# Changing a minibinder against Streptomyces GrpE

The target is GrpE from Streptomyces, possibly a single domain of it.

Target sequence: MPSTPPGAGTPTSASPTPTPPPLTAPVALEADALVELATAVWRLCNKVEAAEGTSAGVRRHLDAVVDALVESGVQTRSYDGTVFDPGLRMRVLAYQPMAGLERDEVVETVRPAVYLRGTPLALGEVIVGTPQEESDEAGGVAQ

Starting binder: QKVTFTQKELIKMMMKIMEKFMEDEDEEDGKVAKLASLYMYKFSDFLKSEEDFEEAFLIFLDFIKILEKIFDEENQ

A model of the two together, with the target as the first chain:
């Protein structure tokens, strides 16, 4: 009986090149990685807005980044200049007495709130300015 | 905590952004465009494999963080 020569049936993987996955297939990401991306983009935008003479090209590129995030359902929120309400979901890093305030006000957003499709992924982190008492003069009573 | 995208959503977001930065509209002698081209090459390599799309996302995040550093250095 002639036998099959050794190696004549070398196993070959039937589809050695994998088919690209379907474009609708899910990808799971760590929420923290997405938050860090959104925060980095937010910081870039703030730096560009504060810098005079930033080129139109840089601004256009950042606009495209923001548009892509928003289209994917990723949004950031800043609270600068808003009246502080304890019912707002945010993390207060510090309270800072400031002259000229009549009520608690967010004076700086240090990190933005981050949402994915309306679901909060990260709280905004803020510094709240508080009213500074004008004077401790005992004669301050008016009638 | 994990969040989910479709591959289409993730690819669209990252590719559009990197392609935009590959346009040499910057006065920095194409420094940003060269960086974007390097990261596009890395990113495309991951897209051709069935490797972890989470890793591809982290490469994209690294690109954005380096942009932030470049901008900081130029505004010193």
């Amino acid at each position: 009986m002639p036998s099959t020569p050794p190696g004549a049936g070398t196993p070959t993987s039937a589809s050695p090149t994998p088919t690209p996955p379907p474009l609708t297939a899910p990808v799971a990401l760590e929420a923290d990685a997405l938050v860090e991306l959104a925060t980095a983009v937010w910081r870039l935008c703030n730096k560009v807005e504060a810098a005079e003479g930033t080129s139109a090209g840089v601004r256009r590129h950042l606009d495209a980044v923001v548009d892509a995030l928003v289209e994917s359902g990723v949004q950031t929120r800043s609270y600068d200049g808003t009246v502080f309400d304890p019912g707002l979901r945010m993390r207060v890093l510090a309270y800072q007495p400031m002259a000229g305030l009549e009520r608690d006000e967010v004076v700086e957003t240090v990190r933005p709130a981050v949402y994915l499709r309306g679901t909060p992924l990260a709280l905004g982190e803020v510094i709240v300015g508080t009213p500074q008492e004008e004077s401790d003069e005992a004669g301050g009573v008016a009638q | 905590q994990k969040v989910t995208f479709t591959q289409k959503e993730l690819i669209k977001m990252m590719m559009k952004i990197m392609e935009k930065f590959m346009e040499d509209e910057d006065e920095e002698d194409g420094k940003v465009a060269k960086l974007a081209s390097l990261y596009m090459y890395k990113f495309s390599d991951f897209l051709k494999s069935e490797e972890d799309f989470e890793e591809a996302f982290l490469i994209f995040l690294d690109f954005i963080k380096i942009l932030e550093k470049i901008f900081d250095e130029e505004n010193q």

Every structure and every effect on binding described here is a computational prediction, not a measurement.

## Variant 1

What is the expected affinity change for the binder's K2N/Q7E/K20E/E54P variant?

Result: A predicted increase. In the binder's third helix, Pro54 removes a negative charge near target Glu30 and rests against Val27 and Leu29. In its first helix, Glu20 gains a hydrogen bond to target His61, while Glu7 keeps the glutamine's contacts. On its strand, Asn2 trades a salt bridge with target Glu30 for contact with Ala28 and Leu29. Less repulsion and the new hydrogen bond may both help, but no change is isolated. This variant becomes the template, the design on which further changes are made.

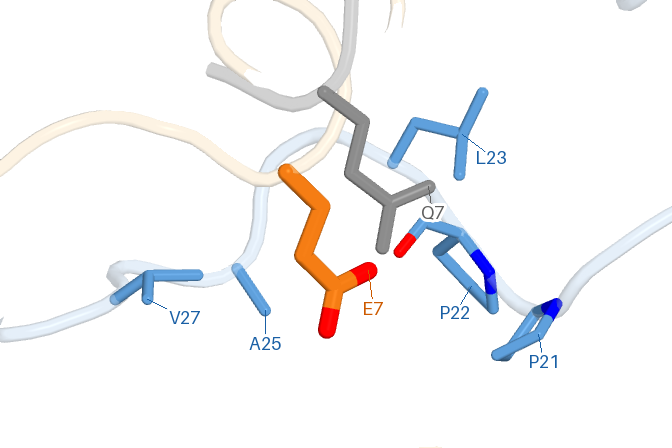
Q7E beside target Leu23, Ala25 and Val27, with the old side chain gray, the new one orange and target residues blue. The close-ups each come from a single predicted structure, whose polar contacts are dashed; the text counts only contacts that most of the models share.

## Variant 2

Is binding to the target preserved in the F5M/K8L/F53M/P54M variant?

Result: No, predicted binding is greatly reduced. On the binder's strand, Met5 keeps its backbone hydrogen bond but loses the phenylalanine's packing against target Leu29, Leu34 and Leu116. Binder Leu8 no longer packs against target Leu23. Binder Met53 still meets target Val27, while Met54 exchanges Val27 for Ala33. Withdrawing the ring from the leucine cluster is a plausible cause.

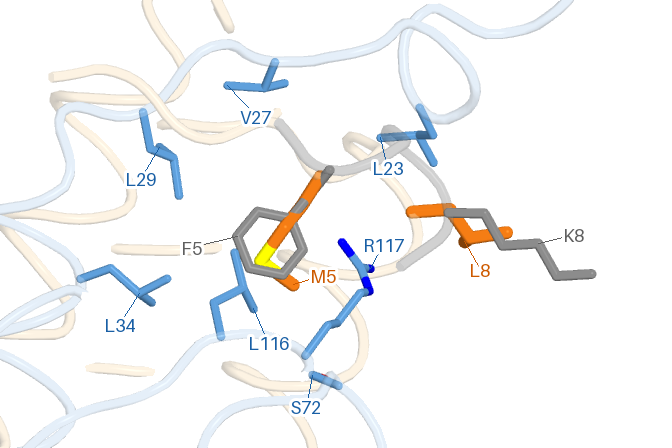
F5M and K8L with target Leu23, Leu29, Leu34 and Leu116.

## Variant 3

What happens to binding of the target when the binder carries T6I/K12R/I17W/I64V?

Result: Binding is predicted to deteriorate. In the binder's first helix, Trp17 reaches target Ala64 instead of Leu69, and Arg12 finds no lasting partner. Binder Ile6 loses target Thr24, and binder Val64 leaves target Leu37 for Ala40 and Val41. The whole binder shifts, perhaps because tryptophan is too bulky for the isoleucine's place.

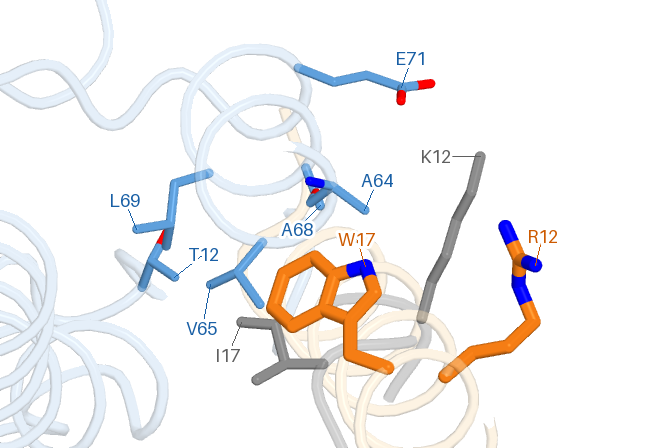
I17W and K12R with target Ala64, Val65, Ala68, Leu69 and Glu71.

## Variant 4

What happens to binding in the T4I/Y41K variant?

Result: It is predicted to go up. Binder Ile4 retains contact with target Pro26 and a backbone hydrogen bond to Arg117, and adds packing against Ala28. Like threonine, isoleucine is beta-branched and suits a strand, but it offers more nonpolar surface. Binder position 41, in the second helix, has no lasting target contact before or after, so T4I is the likelier contributor. Both changes join the template.

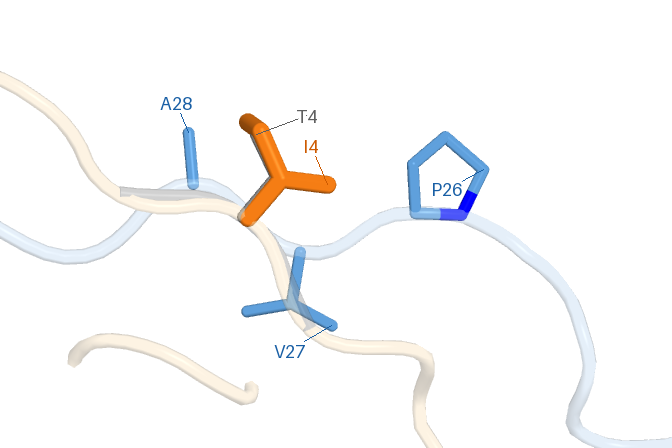
T4I beside target Pro26, Val27 and Ala28.

## Variant 5

Can I order F5W/M13Q/I64V/L67N without worrying about losing binding?

Result: No, predicted binding drops steeply. The binder cannot be placed reliably, so its new contacts are unknown. In the template, Phe5 meets the target's leucine cluster, Met13 meets target Leu69 and Ser72, Ile64 meets target Leu37, and Leu67 grazes target Leu44. Resizing two hydrophobic residues and making two others polar could disturb the interface or the fold.

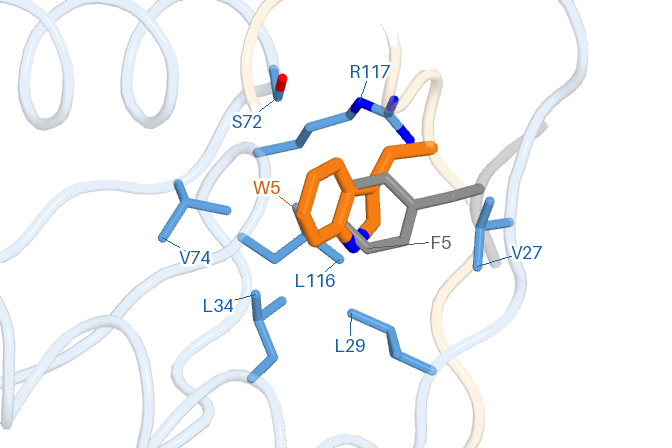
F5W with target Val27, Leu29, Leu34 and Leu116.

## Variant 6

What is the expected affinity change for the M13F/E74M variant?

Result: A large predicted decrease. Binder Phe13 keeps target Leu69 and exchanges Ser72 for Leu37 and Ala68. Further along the same helix, Ile17 loses target Ala68 and Leu69, and Glu20 loses target Val65. The rigid ring may displace its neighbors. Met74, near the binder's end, only brushes target Thr54, though it could share the blame.

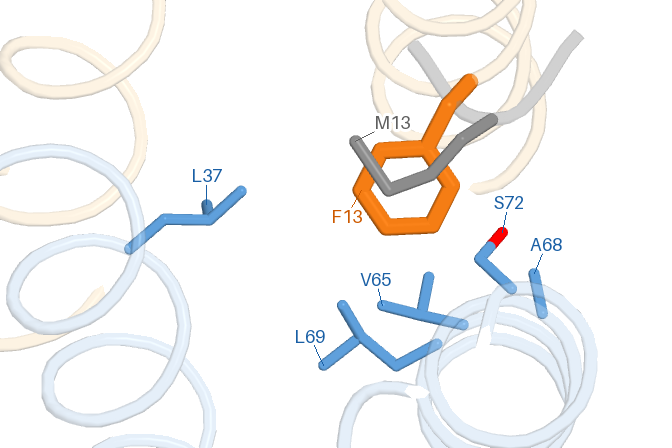
M13F among target Leu37, Ala68, Leu69 and Ser72.

## Variant 7

Is binding to the target preserved in the N2W/M13T/D26F/L61G variant?

Result: No, modelled binding is much weaker. The binder shifts, and its Gln1 and Val3 lose backbone hydrogen bonds to target Ala31 and Leu29. Binder Trp2, Thr13 and Phe26 leave their old partners for target Pro26, Ala68 and Val58, respectively. Binder Gly61 gives up the leucine's packing against target Ala33, Glu36 and Leu37, and glycine may also loosen the third helix.

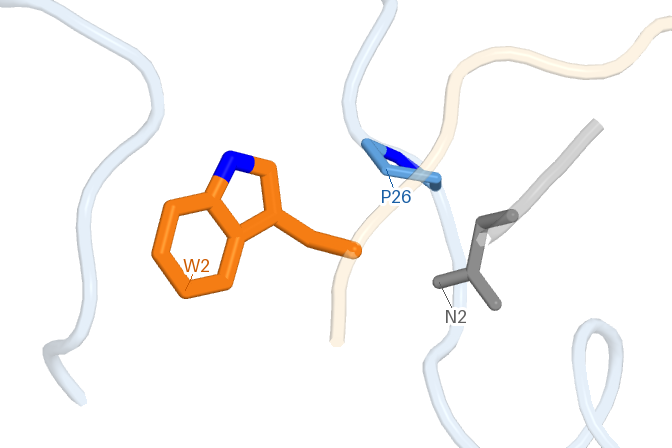
N2W near target Pro26, with the old binder overlaid on the new pose.

## Variant 8

What happens to binding of the target when the binder carries D52S/K65Y?

Result: Computed binding deteriorates sharply. Binder Tyr65 replaces a salt bridge to target Glu36 with a hydrogen bond and leans on Ala40. Binder loop position 52 has no stable target contact in either form, but an aspartate just before a helix can stabilize its start. This variant alone cannot separate the two effects.

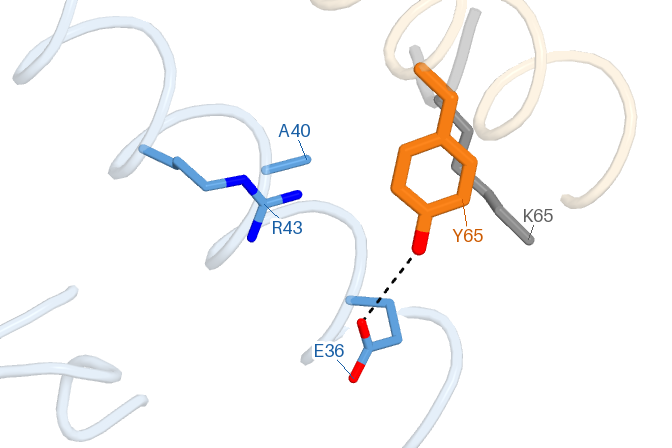
K65Y beside target Glu36, Ala40 and Arg43.

## Variant 9

What happens to binding in the E20D/P54T/E68Q/N75Q variant?

Result: It is predicted to fall a long way. The binder's shorter Asp20 still hydrogen-bonds to target His61 but no longer packs against Ala64 and Val65. Its neutral Gln68 loses the salt bridge to target Arg43. Either loss could matter. Binder Thr54 moves from target Val27 to Ala28 and Leu29, while binder Gln75 stays peripheral.

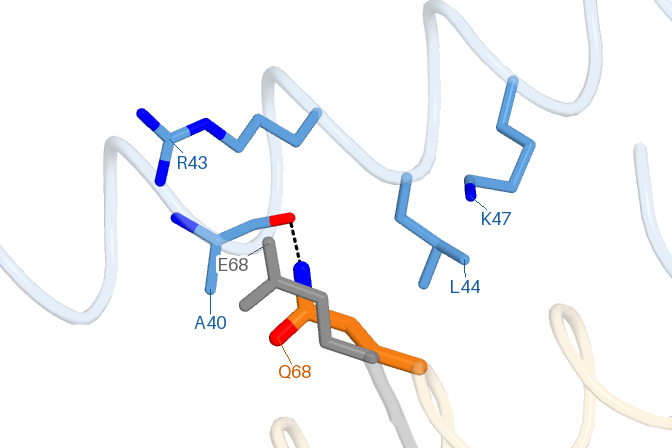
E68Q with target Ala40, Arg43, Leu44 and Lys47.

## Variant 10

Can I order D29L/E51G without worrying about losing binding?

Result: No, binding is expected to drop. Neither binder loop position holds the target in the template. The new Leu29 reaches target Val58, but nearby binder Glu25 loses its salt bridge to target Arg60, and binder Asp26 its hydrogen bond to target Ser55. Those polar links may outweigh the added packing. Binder Gly51 gains no contact and may add flexibility.

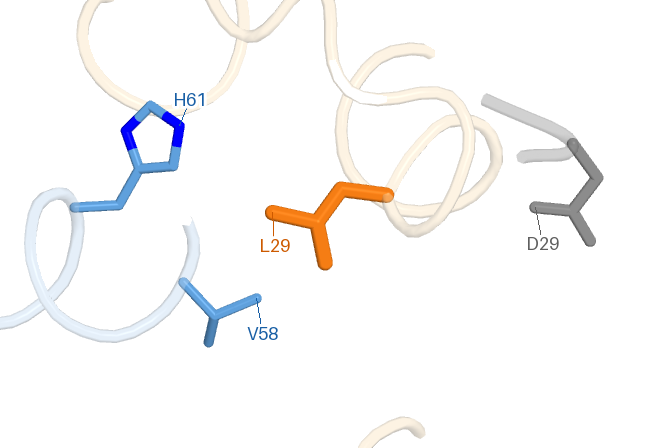
D29L near target Val58 and His61, with the old binder overlaid on the new pose.

## Variant 11

What is the expected affinity change for the Q1N/K65Y variant?

Result: None to speak of is predicted, and the template stays. Binder Asn1 keeps the hydrogen bond to target Ala31, which uses only backbone atoms. Binder Tyr65 again gives up the bridge to target Glu36 and touches Ala40. Its tolerance here suggests that the loss in variant 8 comes from D52S or from that particular pairing.

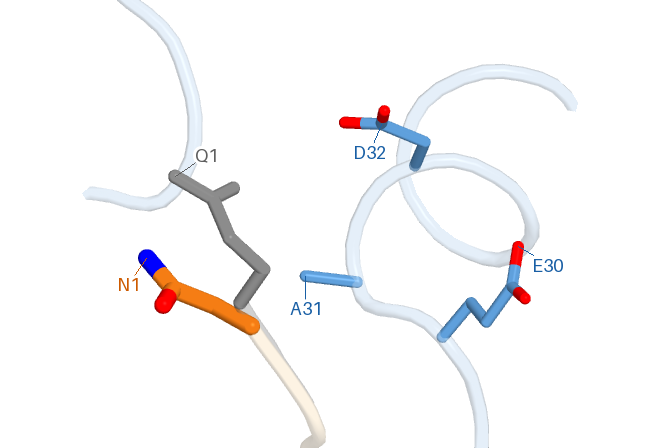
Q1N beside target Glu30, Ala31 and Asp32.

## Variant 12

Is binding to the target preserved in the M13F/D72T variant?

Result: No, predicted binding is reduced. Binder Thr72 holds target Lys47 through a hydrogen bond in place of a salt bridge. Binder Phe13 sits as in variant 6, and again its neighbors Ile17 and Glu20 lose target Leu69 and Val65. The repetition suggests that the ring fits poorly, although M13F is not tested alone.

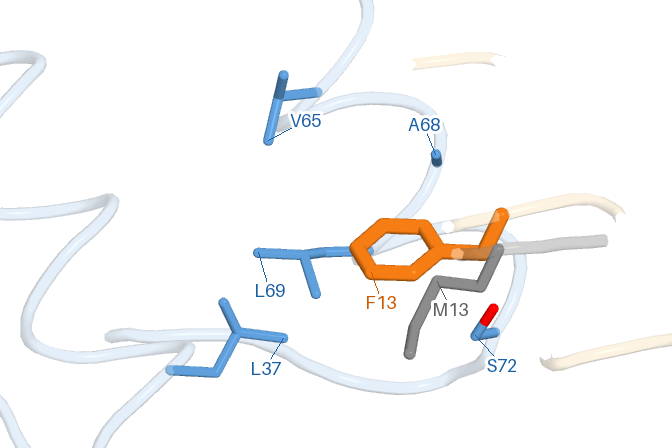
M13F with target Leu37, Val65, Ala68 and Leu69.

## Variant 13

What happens to binding of the target when the binder carries D62Q/I70V?

Result: Predicted binding stays level, and neither change is kept. Both positions lie in the binder's third helix, without persistent target contact before or after. Removing a charge and trimming a side chain there appear to matter little.

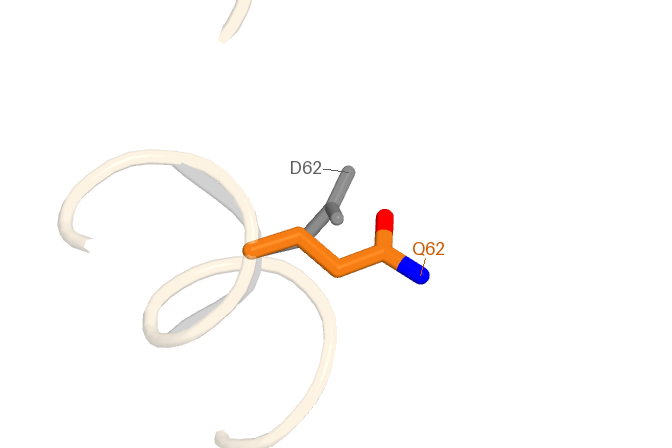
D62Q, with no target residue near enough to draw.

## Variant 14

What happens to binding in the Q1K/F57M variant?

Result: It is expected to go down sharply. Binder Lys1 preserves the backbone bond to target Ala31. In the third helix, Met57 still reaches target Leu29, Leu34 and Leu37 but loses Ala33. A flexible chain probably fills this hydrophobic site less well than a broad ring. Farther away, binder Glu20 and Glu25 lose polar links to target His61 and Arg60.

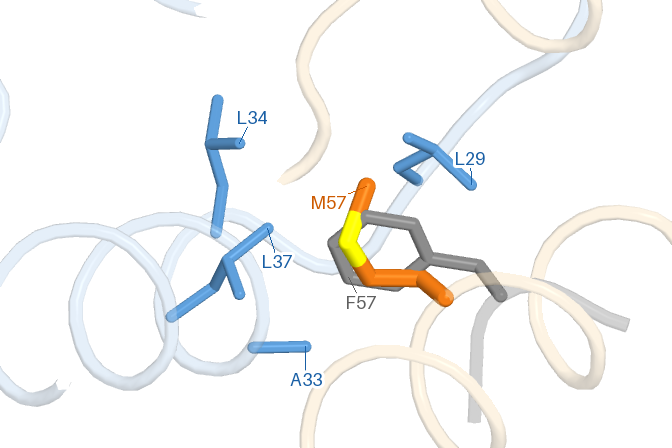
F57M among target Leu29, Ala33, Leu34 and Leu37.

## Variant 15

Can I order E23I/P54N/F57Y/N75R without worrying about losing binding?

Result: No, computed binding drops heavily. Binder Tyr57 loses target Leu34, perhaps because its hydroxyl is ill suited to nonpolar surroundings. Binder Asn54 gives up the proline's contact with target Val27, and binder Ile23 still touches target His61 but loses a backbone hydrogen bond. Binder Arg75 finds no regular partner.

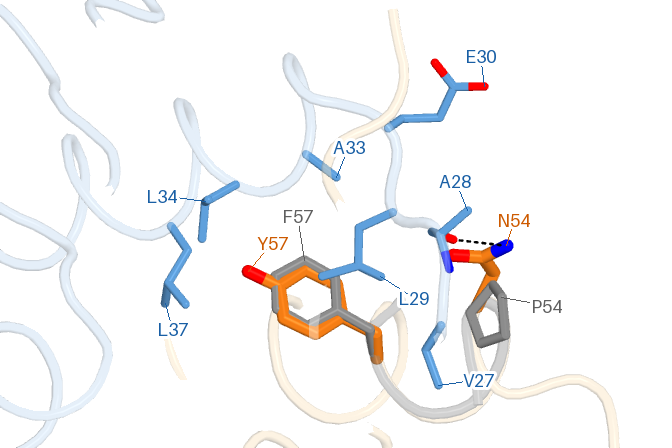
F57Y and P54N with target Val27, Leu29, Leu34 and Leu37.

## Variant 16

What is the expected affinity change for the E7P/F60D variant?

Result: A large predicted decrease. No dependable arrangement of the complex emerges, so only the old contacts offer clues. Binder Phe60 lies against target Leu37, where aspartate would put a charge on a hydrophobic surface. Binder Glu7 shares a backbone hydrogen bond with target Ala25, which proline, lacking an amide hydrogen, could disrupt.

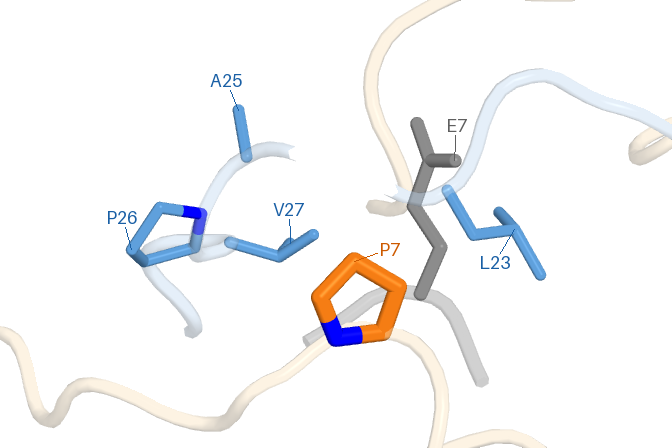
E7P with target Leu23, Ala25, Pro26 and Val27.

## Variant 17

Is binding to the target preserved in the N2F/V3I/I4V/F71M variant?

Result: No, it is predicted to be far weaker. Along the binder's strand, Phe2 adds contact with target Glu30, Ile3 loses packing against target Leu29, and Val4 loses target Ala28 and the hydrogen bond to Arg117. Binder Met71 keeps target Leu44 and Val48. The strand may need so close a fit that even conservative changes are costly.

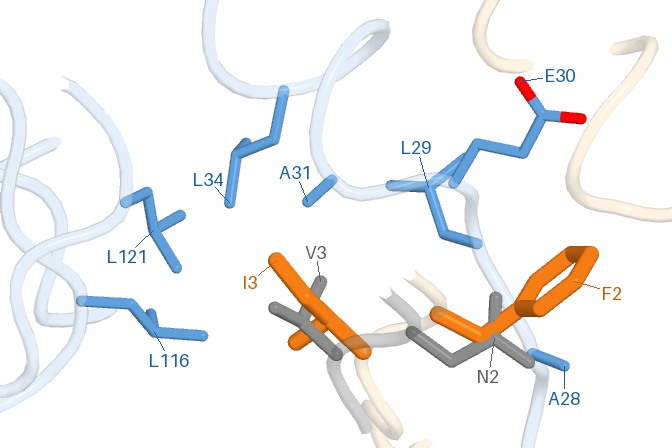
V3I and N2F with target Leu29, Glu30, Ala31, Leu116 and Leu121.

## Variant 18

What happens to binding of the target when the binder carries F5Y/E7D/F21Y/D72Y?

Result: Predicted binding deteriorates greatly. The binder's strand slips by a residue, so Asn2 and Ile4 take over the backbone bonds to target Ala31 and Leu29. Binder Tyr5 leaves the leucine cluster, possibly to avoid burying its hydroxyl, and Asp7 bonds to target Thr24 instead of Ala25. Binder Tyr21 moves from target Leu62 and Val65 to His61, and binder Tyr72 loses the salt bridge to target Lys47.

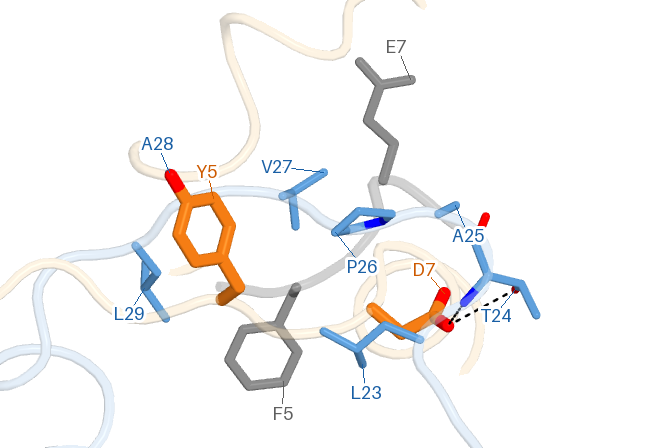
F5Y and E7D with target Thr24, Ala25, Pro26, Val27 and Ala28.

## What the predictions favor

The best design is variant 4, which carries K2N/T4I/Q7E/K20E/Y41K/E54P. Its interface is modelled with confidence, and it is predicted to bind far better than the starting binder.

Final sequence: QNVIFTEKELIKMMMKIMEEFMEDEDEEDGKVAKLASLYMKKFSDFLKSEEDFPEAFLIFLDFIKILEKIFDEENQ

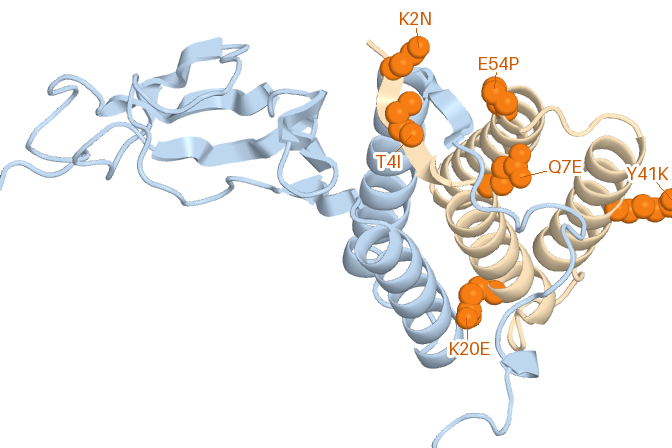
The final complex, with the target pale blue, the binder pale orange and side chains that differ from the start as orange spheres.

The predictions favor a binder strand paired with the backbone of target Val27, Leu29 and Ala31. Binder Val3 and Phe5 cover the leucines around target Leu29 and Leu116, while a branched, nonpolar Ile4 meets target Pro26 and Ala28.

The binder's helices do best with closely fitted hydrophobic side chains. Flexible Met13, compact Ile17 and aromatic Phe21 line the target from Leu62 to Ser72. Binder Phe57, Phe60, Leu61 and Ile64 surround target Leu37, and uncharged Pro54 sits against target Val27. Around this core, the favored design pairs acidic binder residues 20, 25, 26, 68 and 72 with target His61, Arg60, Ser55, Arg43 and Lys47, respectively.

Because the changes come in groups, the cautions are inferences. The predictions argue against replacing binder Phe5 or Phe57, even with tyrosine, putting rings at 13 or 17, and bringing charge or glycine into the hydrophobic face. They also favor keeping binder Asp52, even though it has no lasting contact with the target.